The target was an HTH cro/C1-type domain-containing protein from Chromobacterium.

Its sequence: MLSMSTYGERVRDRRIELGMSQGELAKLIGAKNQSTVGNIETRNGSSRYTLQLSKALRVNYTWLETGEGEKEAPLQLDSTMGEGSVIVARDLEELAEMIGDLETERLHALIAKALDRHAKKKAP

The starting minibinder: ENVIEITVQLEIDGIPITLDIVITPNSIYLQINIDDDIYVVLFRYDDGKYRIYFDDEDDELVEV

Predicted starting complex, target first:
Amino acid sequence: MLSMSTYGERVRDRRIELGMSQGELAKLIGAKNQSTVGNIETRNGSSRYTLQLSKALRVNYTWLETGEGEKEAPLQLDSTMGEGSVIVARDLEELAEMIGDLETERLHALIAKALDRHAKKKAP
Amino acid sequence: ENVIEITVQLEIDGIPITLDIVITPNSIYLQINIDDDIYVVLFRYDDGKYRIYFDDEDDELVEV
Repeated sequence: MLSMSTYGERVRDRRIELGMSQGELAKLIGAKNQSTVGNIETRNGSSRYTLQLSKALRVNYTWLETGEGEKEAPLQLDSTMGEGSVIVARDLEELAEMIGDLETERLHALIAKALDRHAKKKAP
Repeated sequence: ENVIEITVQLEIDGIPITLDIVITPNSIYLQINIDDDIYVVLFRYDDGKYRIYFDDEDDELVEV
């Protein structure tokens, strides 16, 4: 089945369906500026906010990302242990093995990069 | 459907980190939560190879 809408169009159309402004959606996904949502809505591809958008817009991740599959996600007010599993990994090697597609060293390097950028934001 | 969503809680150098991971047949989306900040890595498979994209300062994912 072919999707005829873009990623940005799916975000925009669903936001409007739910009666949200761009500013309201930006707040829900943790973006600092309304313009972030505006930029996303012009995109034909993934963004850094796809997971948060899927939750805020109550749509399935794959539908938002590709336009295929079931659009509506069940409304969930609480986490469920069996369906949206929370896993406590002891280290990055265990995590890499659980995912099966990542080298432990790459995963560690990317998380270290995120930590470095976070530390730089906190510096004067 | 072939989508797996996982939340992982870690501590690295005394810093608590939450990872929100979405695995699809040809991608892995990794959201790294540190305090109130979010950093994203996207792994995308094309033709048996993967490419890695990371956040830039303009809310875009760029290949690394």

Every structure and outcome here was computed, and none was verified by measurement.

In the first trial, the binder took on aspartate 59 to tryptophan, in its sixth strand, and its predicted engagement with the target was impaired. Asp59 had formed a salt bridge with the target's Arg48, rested against Arg48 and Tyr49, and made hydrogen bonds to Thr36 and, through its backbone, Arg43. The variant could not be placed reliably, so we could only infer that a bulky ring fitted this spot poorly. The starting design remained our baseline.

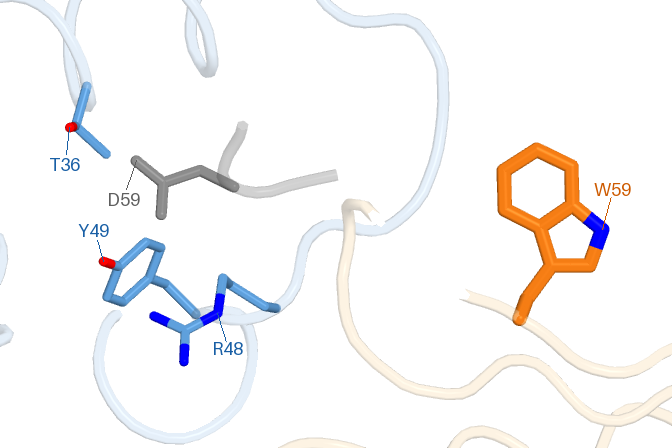
Aspartate 59 to tryptophan, overlaid on the earlier pose, with the old side chain gray, the new one orange, and the target's Thr36, Arg48 and Tyr49 blue. Only one of the repeated predictions is pictured each time, with dashes for its possible hydrogen bonds; a bond that most other predictions lack is treated as absent in the text.

When the binder instead underwent aspartate 59 to lysine, its complex was predicted to form less readily. Again no dependable pose emerged. Lysine put a long, positive side chain where a short acid had paired with the target's Arg48, so both crowding and charge repulsion were plausible. The baseline stood.

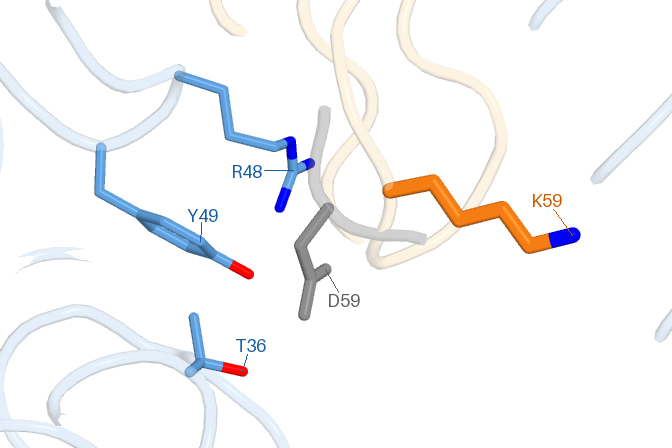
Aspartate 59 to lysine, with the target's Thr36, Arg48 and Tyr49.

The third trial evaluated isoleucine 6 to leucine, in the first strand, and the result was modelled as about as tight a binder as the baseline. Ile6 had packed against the target's Ile87, which leucine only grazed. That looser fit between hydrophobic side chains apparently cost little, but the substitution was not kept.

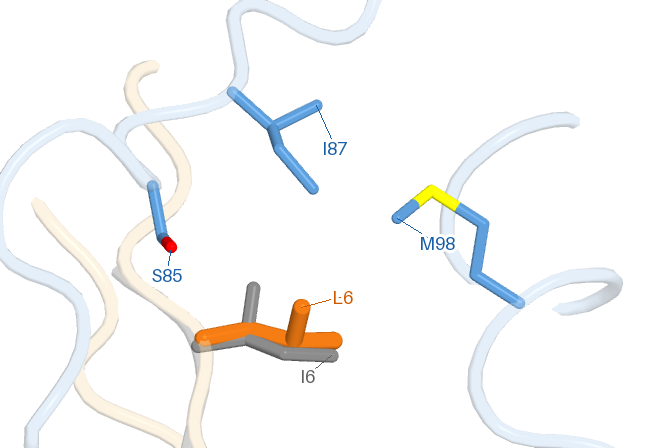
Isoleucine 6 to leucine, with the target's Ser85, Ile87 and Met98.

Phenylalanine 54 to methionine, in the fifth strand, left the design a stronger binder in the prediction. The ring had lain against Lys113, Ala114 and Arg117 on a target helix. Methionine kept the first two contacts, while Arg117 gained a salt bridge with the binder's Asp55, perhaps because the slimmer, flexible side chain gave it room. Elsewhere, the binder's Asp59 gained a hydrogen bond to target Tyr49, and the first strand lost some packing. This became the baseline.

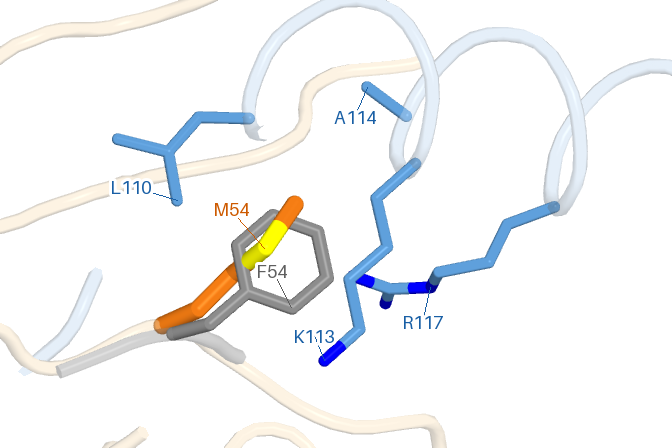
Phenylalanine 54 to methionine, with the target's Leu110, Lys113, Ala114 and Arg117.

With glutamate 57 to aspartate in a loop and glutamate 60 to phenylalanine in the sixth strand, what we saw was far looser predicted binding. Glu57 had only brushed the target's Arg117, whereas Glu60 had formed a salt bridge with its Arg43. Losing that charge pair was a possible cause, but with two substitutions and no trustworthy pose, neither could be singled out. Both were dropped.

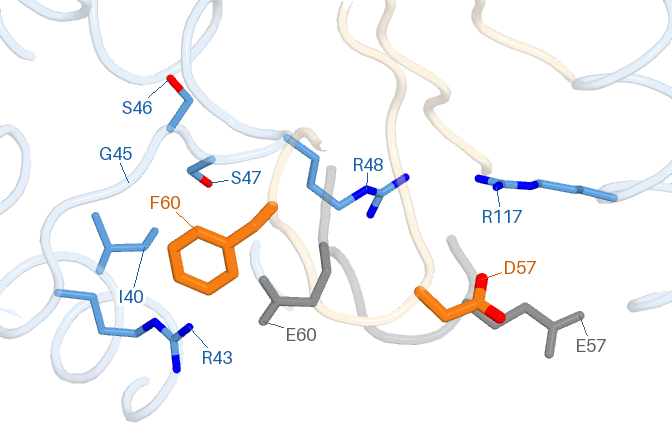
Glutamate 60 to phenylalanine and glutamate 57 to aspartate, with target residues including Arg43, Arg48 and Arg117.

When the binder took on isoleucine 12 to phenylalanine, in the first strand, together with aspartate 59 to glycine, its predicted engagement was roughly preserved. Ile12 had leaned on the target's Leu115, and the larger ring also reached Leu92, His108, Ile111 and Ala112. Glycine gave up the salt bridge to target Arg48 and the hydrogen bond to Tyr49. A gain may have offset a loss, or both may have mattered little. The baseline was unchanged.

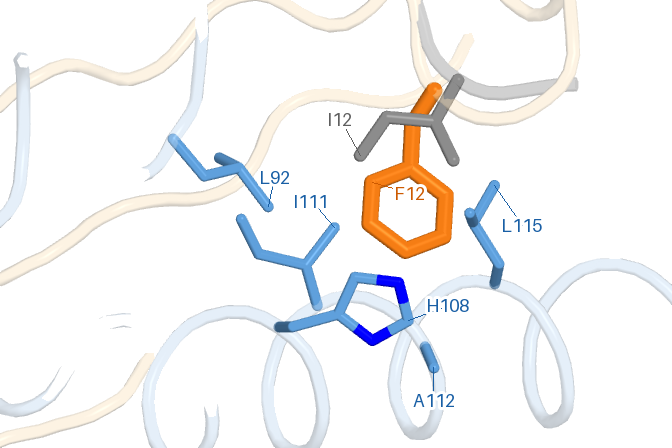
Isoleucine 12 to phenylalanine, with the target's Leu92, His108, Ile111, Ala112 and Leu115.

After the binder underwent glutamate 1 to leucine and glutamine 9 to aspartate, its complex was expected to form about as readily as before. At the tip of the chain, leucine settled against the target's Thr62, which glutamate had scarcely reached. In the first strand, both side chains at position 9 merely skimmed target Ala89. These side chains seemed peripheral, and neither substitution was retained.

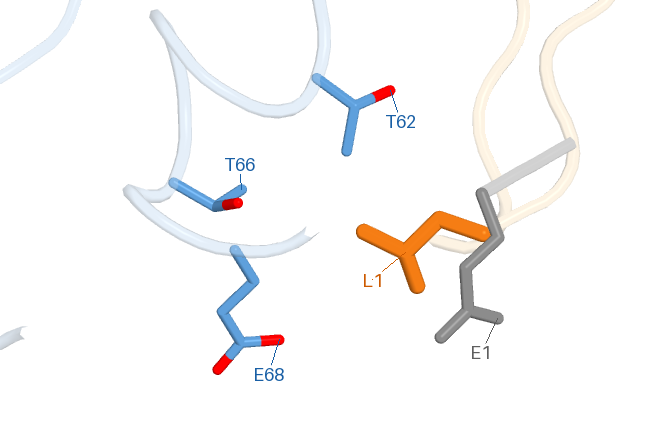
Glutamate 1 to leucine, with the target's Thr62, Thr66 and Glu68.

The eighth trial evaluated valine 41 to isoleucine, in the fourth strand, with glutamate 60 to tyrosine, and gave a looser predicted binder than the baseline. Isoleucine sat against the target's Leu110, as valine had. Tyrosine lay against target Arg43 but could not replace the salt bridge, and the binder's Ile34 and Met54 both lost their packing against target Ala114. As in the fifth trial, suspicion fell on an aromatic residue at position 60, although neither trial isolated it. The pair was set aside.

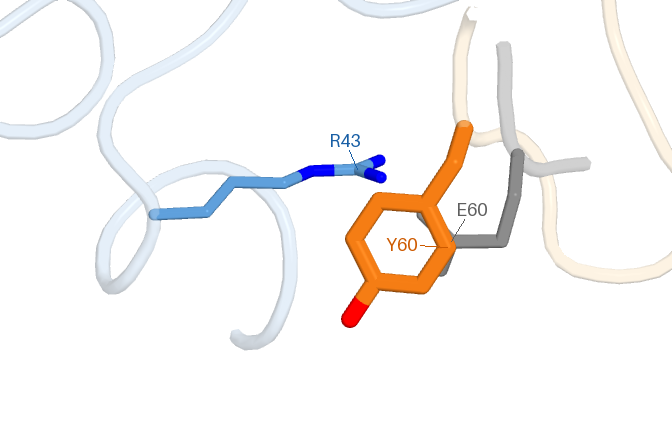
Glutamate 60 to tyrosine, with the target's Arg43.

With glutamate 5 to leucine, valine 40 to alanine and valine 41 to isoleucine, we saw far tighter predicted binding. In the first strand, position 5 traded a salt bridge with the target's Lys55 for a glancing contact with Leu51. In the fourth, Ala40 and Ile41 kept the same target partners, Arg48 and Leu110.

Elsewhere, the binder's Tyr29 gained hydrogen bonds to the target backbone at Ser47 and Thr50, and its Ile12 reached target Ile111, although some other contacts lapsed. The smaller alanine may have let the target's Arg48 loop settle closer, but no substitution could take the credit alone. All three entered the baseline.

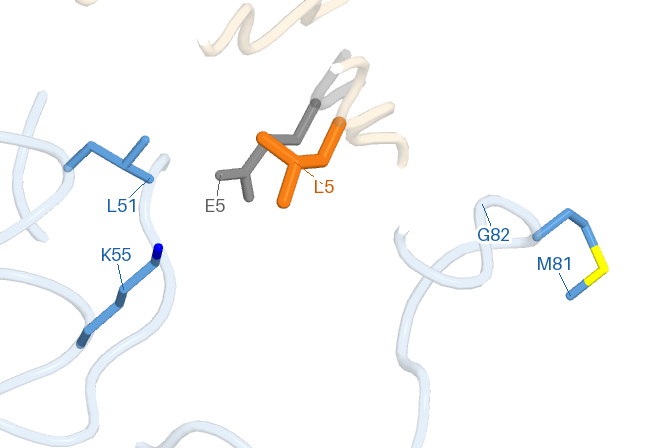
Glutamate 5 to leucine, with the target's Leu51, Lys55, Met81 and Gly82.

The binder next took on glutamine 9 to tryptophan and tyrosine 50 to tryptophan, and its modelled engagement was essentially preserved. Trp9 rested on the target's Val88, which glutamine had hardly touched. In the fifth strand, Trp50 lost the tyrosine's packing against target Ile99 and its hydrogen bonds to the backbone of Ile99 and Gly100. The effects may have cancelled, and neither substitution went forward.

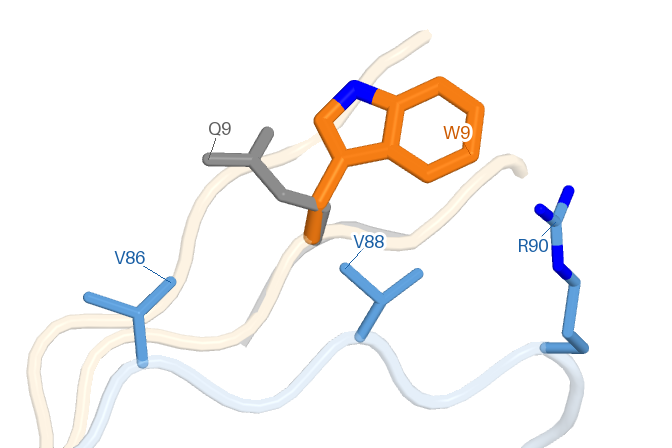
Glutamine 9 to tryptophan, with the target's Val86, Val88 and Arg90.

When the binder underwent glutamine 9 to histidine and glutamine 31 to arginine, its complex was predicted to form far less readily. Gln31, in the third strand, had nestled against the target's Leu51 and Gln52, while Gln9 had made only light contacts. No reliable pose was found. Since earlier variants had tolerated very different residues at position 9, the long, charged arginine was the likelier culprit. We kept the baseline.

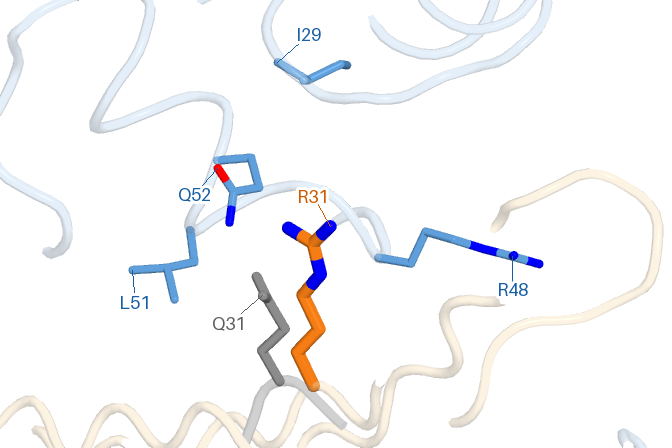
Glutamine 31 to arginine, with the target's Ile29, Arg48, Leu51 and Gln52.

Under evaluation in the twelfth trial were tyrosine 29 to methionine and tyrosine 45 to tryptophan, and the computed result was a far looser binder than the baseline. From the third strand, Tyr29 had hydrogen-bonded to the target backbone at Ser47, Arg48 and Thr50 while packing against Thr50, Leu51 and Tyr61. Methionine, with neither hydroxyl nor ring, kept only faint contacts, and the binder's Gln31 lost its packing too. Position 45, in the fourth strand, went from no lasting contact to grazing target Ile99, so the loss of Tyr29 seemed the better explanation. Neither substitution was kept.

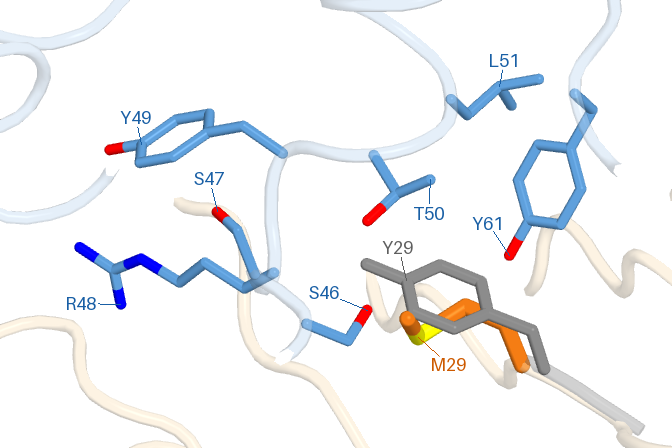
Tyrosine 29 to methionine, with the target's Ser46 through Leu51 and Tyr61.

Together, threonine 7 to serine, isoleucine 23 to valine and tyrosine 29 to threonine left the design a weaker predicted binder. Position 7, in the first strand, lost its slight touch on the target's Ser85 and Val86, and position 23, in the second, still just reached Met98. Thr29 made a hydrogen bond to target Tyr61 but lost the tyrosine's packing and its bonds to the target backbone. Threonine was probably too short to deliver its hydroxyl to the same place, though its effect was not isolated. The baseline held.

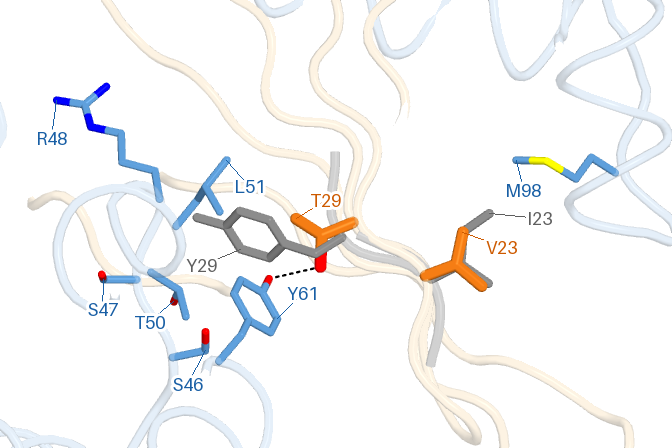
Tyrosine 29 to threonine and isoleucine 23 to valine, with target residues including Ser47, Arg48, Thr50, Tyr61 and Met98.

With isoleucine 4 to histidine, leucine 19 to alanine and aspartate 55 to glutamine, what we saw in the prediction was far looser binding. Ile4 had made no steady target contact, and Leu19 had only brushed the target's Leu95 and Ile111. Asp55, in the fifth strand, had formed salt bridges with target Arg48 and Arg117, which neutral glutamine could not supply. That loss was a plausible cause, but removing hydrophobic side chains from the first two strands might also have unsettled the binder's fold. The variant had no dependable pose and was discarded.

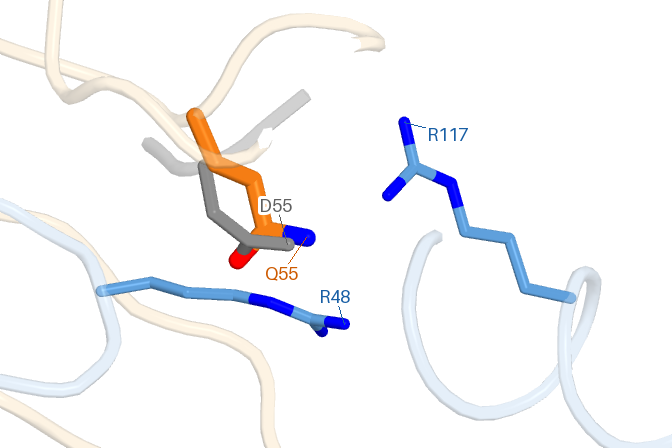
Aspartate 55 to glutamine, with the target's Arg48 and Arg117.

When the binder took on arginine 44 to lysine, in the fourth strand, and aspartate 59 to glycine, its predicted engagement was enhanced. Lysine lost the salt bridge with the target's Glu65. Glycine gave up packing against target Thr36 and Tyr49 and the salt bridge with Arg48, yet kept the backbone-to-backbone hydrogen bond to Arg48. The binder's Tyr39 gained a hydrogen bond to the backbone of target His118, but the contacts did not readily explain the improvement. The result did suggest that size, more than the missing acid, had troubled tryptophan and lysine at position 59. Both substitutions joined the baseline.

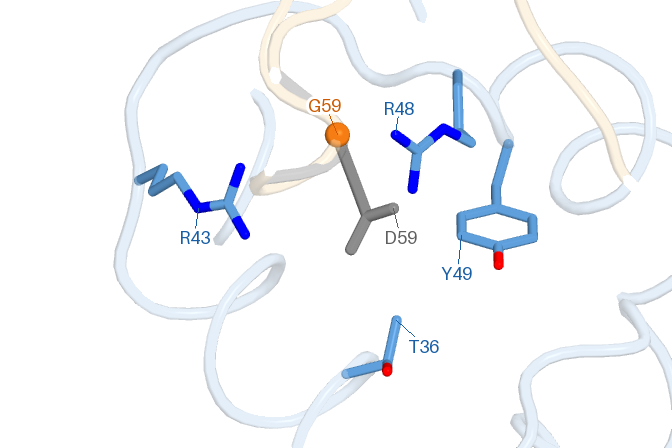
Aspartate 59 to glycine, with the target's Thr36, Arg43, Arg48 and Tyr49.

After the binder underwent methionine 54 to phenylalanine and aspartate 55 to glutamate, its complex was expected to form far less readily. Met54 had rested on the target's Lys113 and Ala114, with Asp55 bridging target Arg48 and Arg117. The variant could not be positioned with confidence. Phenylalanine had already fared worse than methionine, and glutamate may have carried the same charge too far out, but their shares could not be separated. Neither was adopted.

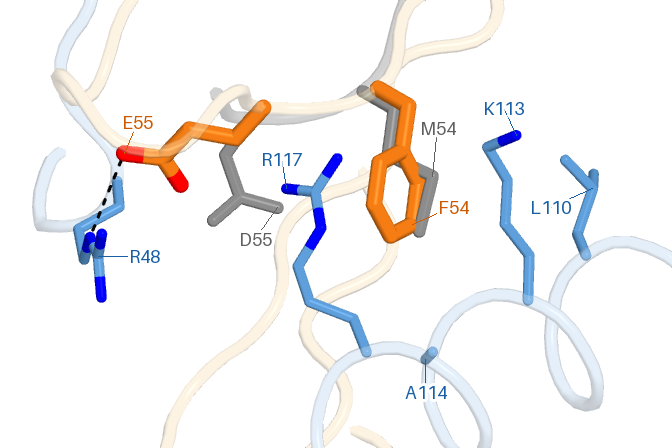
Methionine 54 to phenylalanine and aspartate 55 to glutamate, with the target's Arg48, Leu110, Lys113, Ala114 and Arg117.

The best design overall thus came from the fifteenth trial. It carried Leu5, Ala40, Ile41, Lys44, Met54 and Gly59, had a confidently modelled interface, and was predicted to bind far better than the start.

Its sequence: ENVILITVQLEIDGIPITLDIVITPNSIYLQINIDDDIYAILFKYDDGKYRIYMDDEDGELVEV

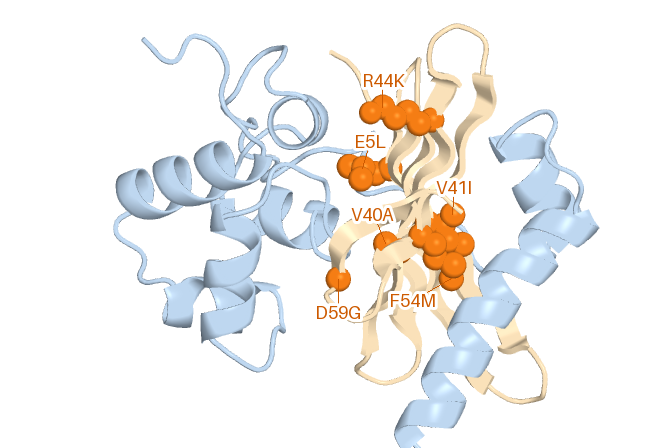
The whole final complex, with the target pale blue, the binder pale orange, and side chains that differ from the start as orange spheres.

What the predictions favored was a hydrophobic face of strands with precisely placed polar groups. The binder's Ile12, Ile15, Ile17 and Ile34 covered the target's Leu115, and its Ile41, Phe43 and Ile52 covered Leu110. Binder Asp35 and Asp37, never varied, met target His118 and paired with Lys122 and Lys121, respectively. The trials supported flexible methionine at binder position 54 and, less directly, tyrosine at 29 to reach the target backbone, a short acid at 55 between the target's Arg48 and Arg117, and small residues at 40 and 59. They argued against tryptophan or lysine at 59 and, from combined substitutions only, against arginine at 31, aromatic residues at 60, and replacing Tyr29 or Asp55.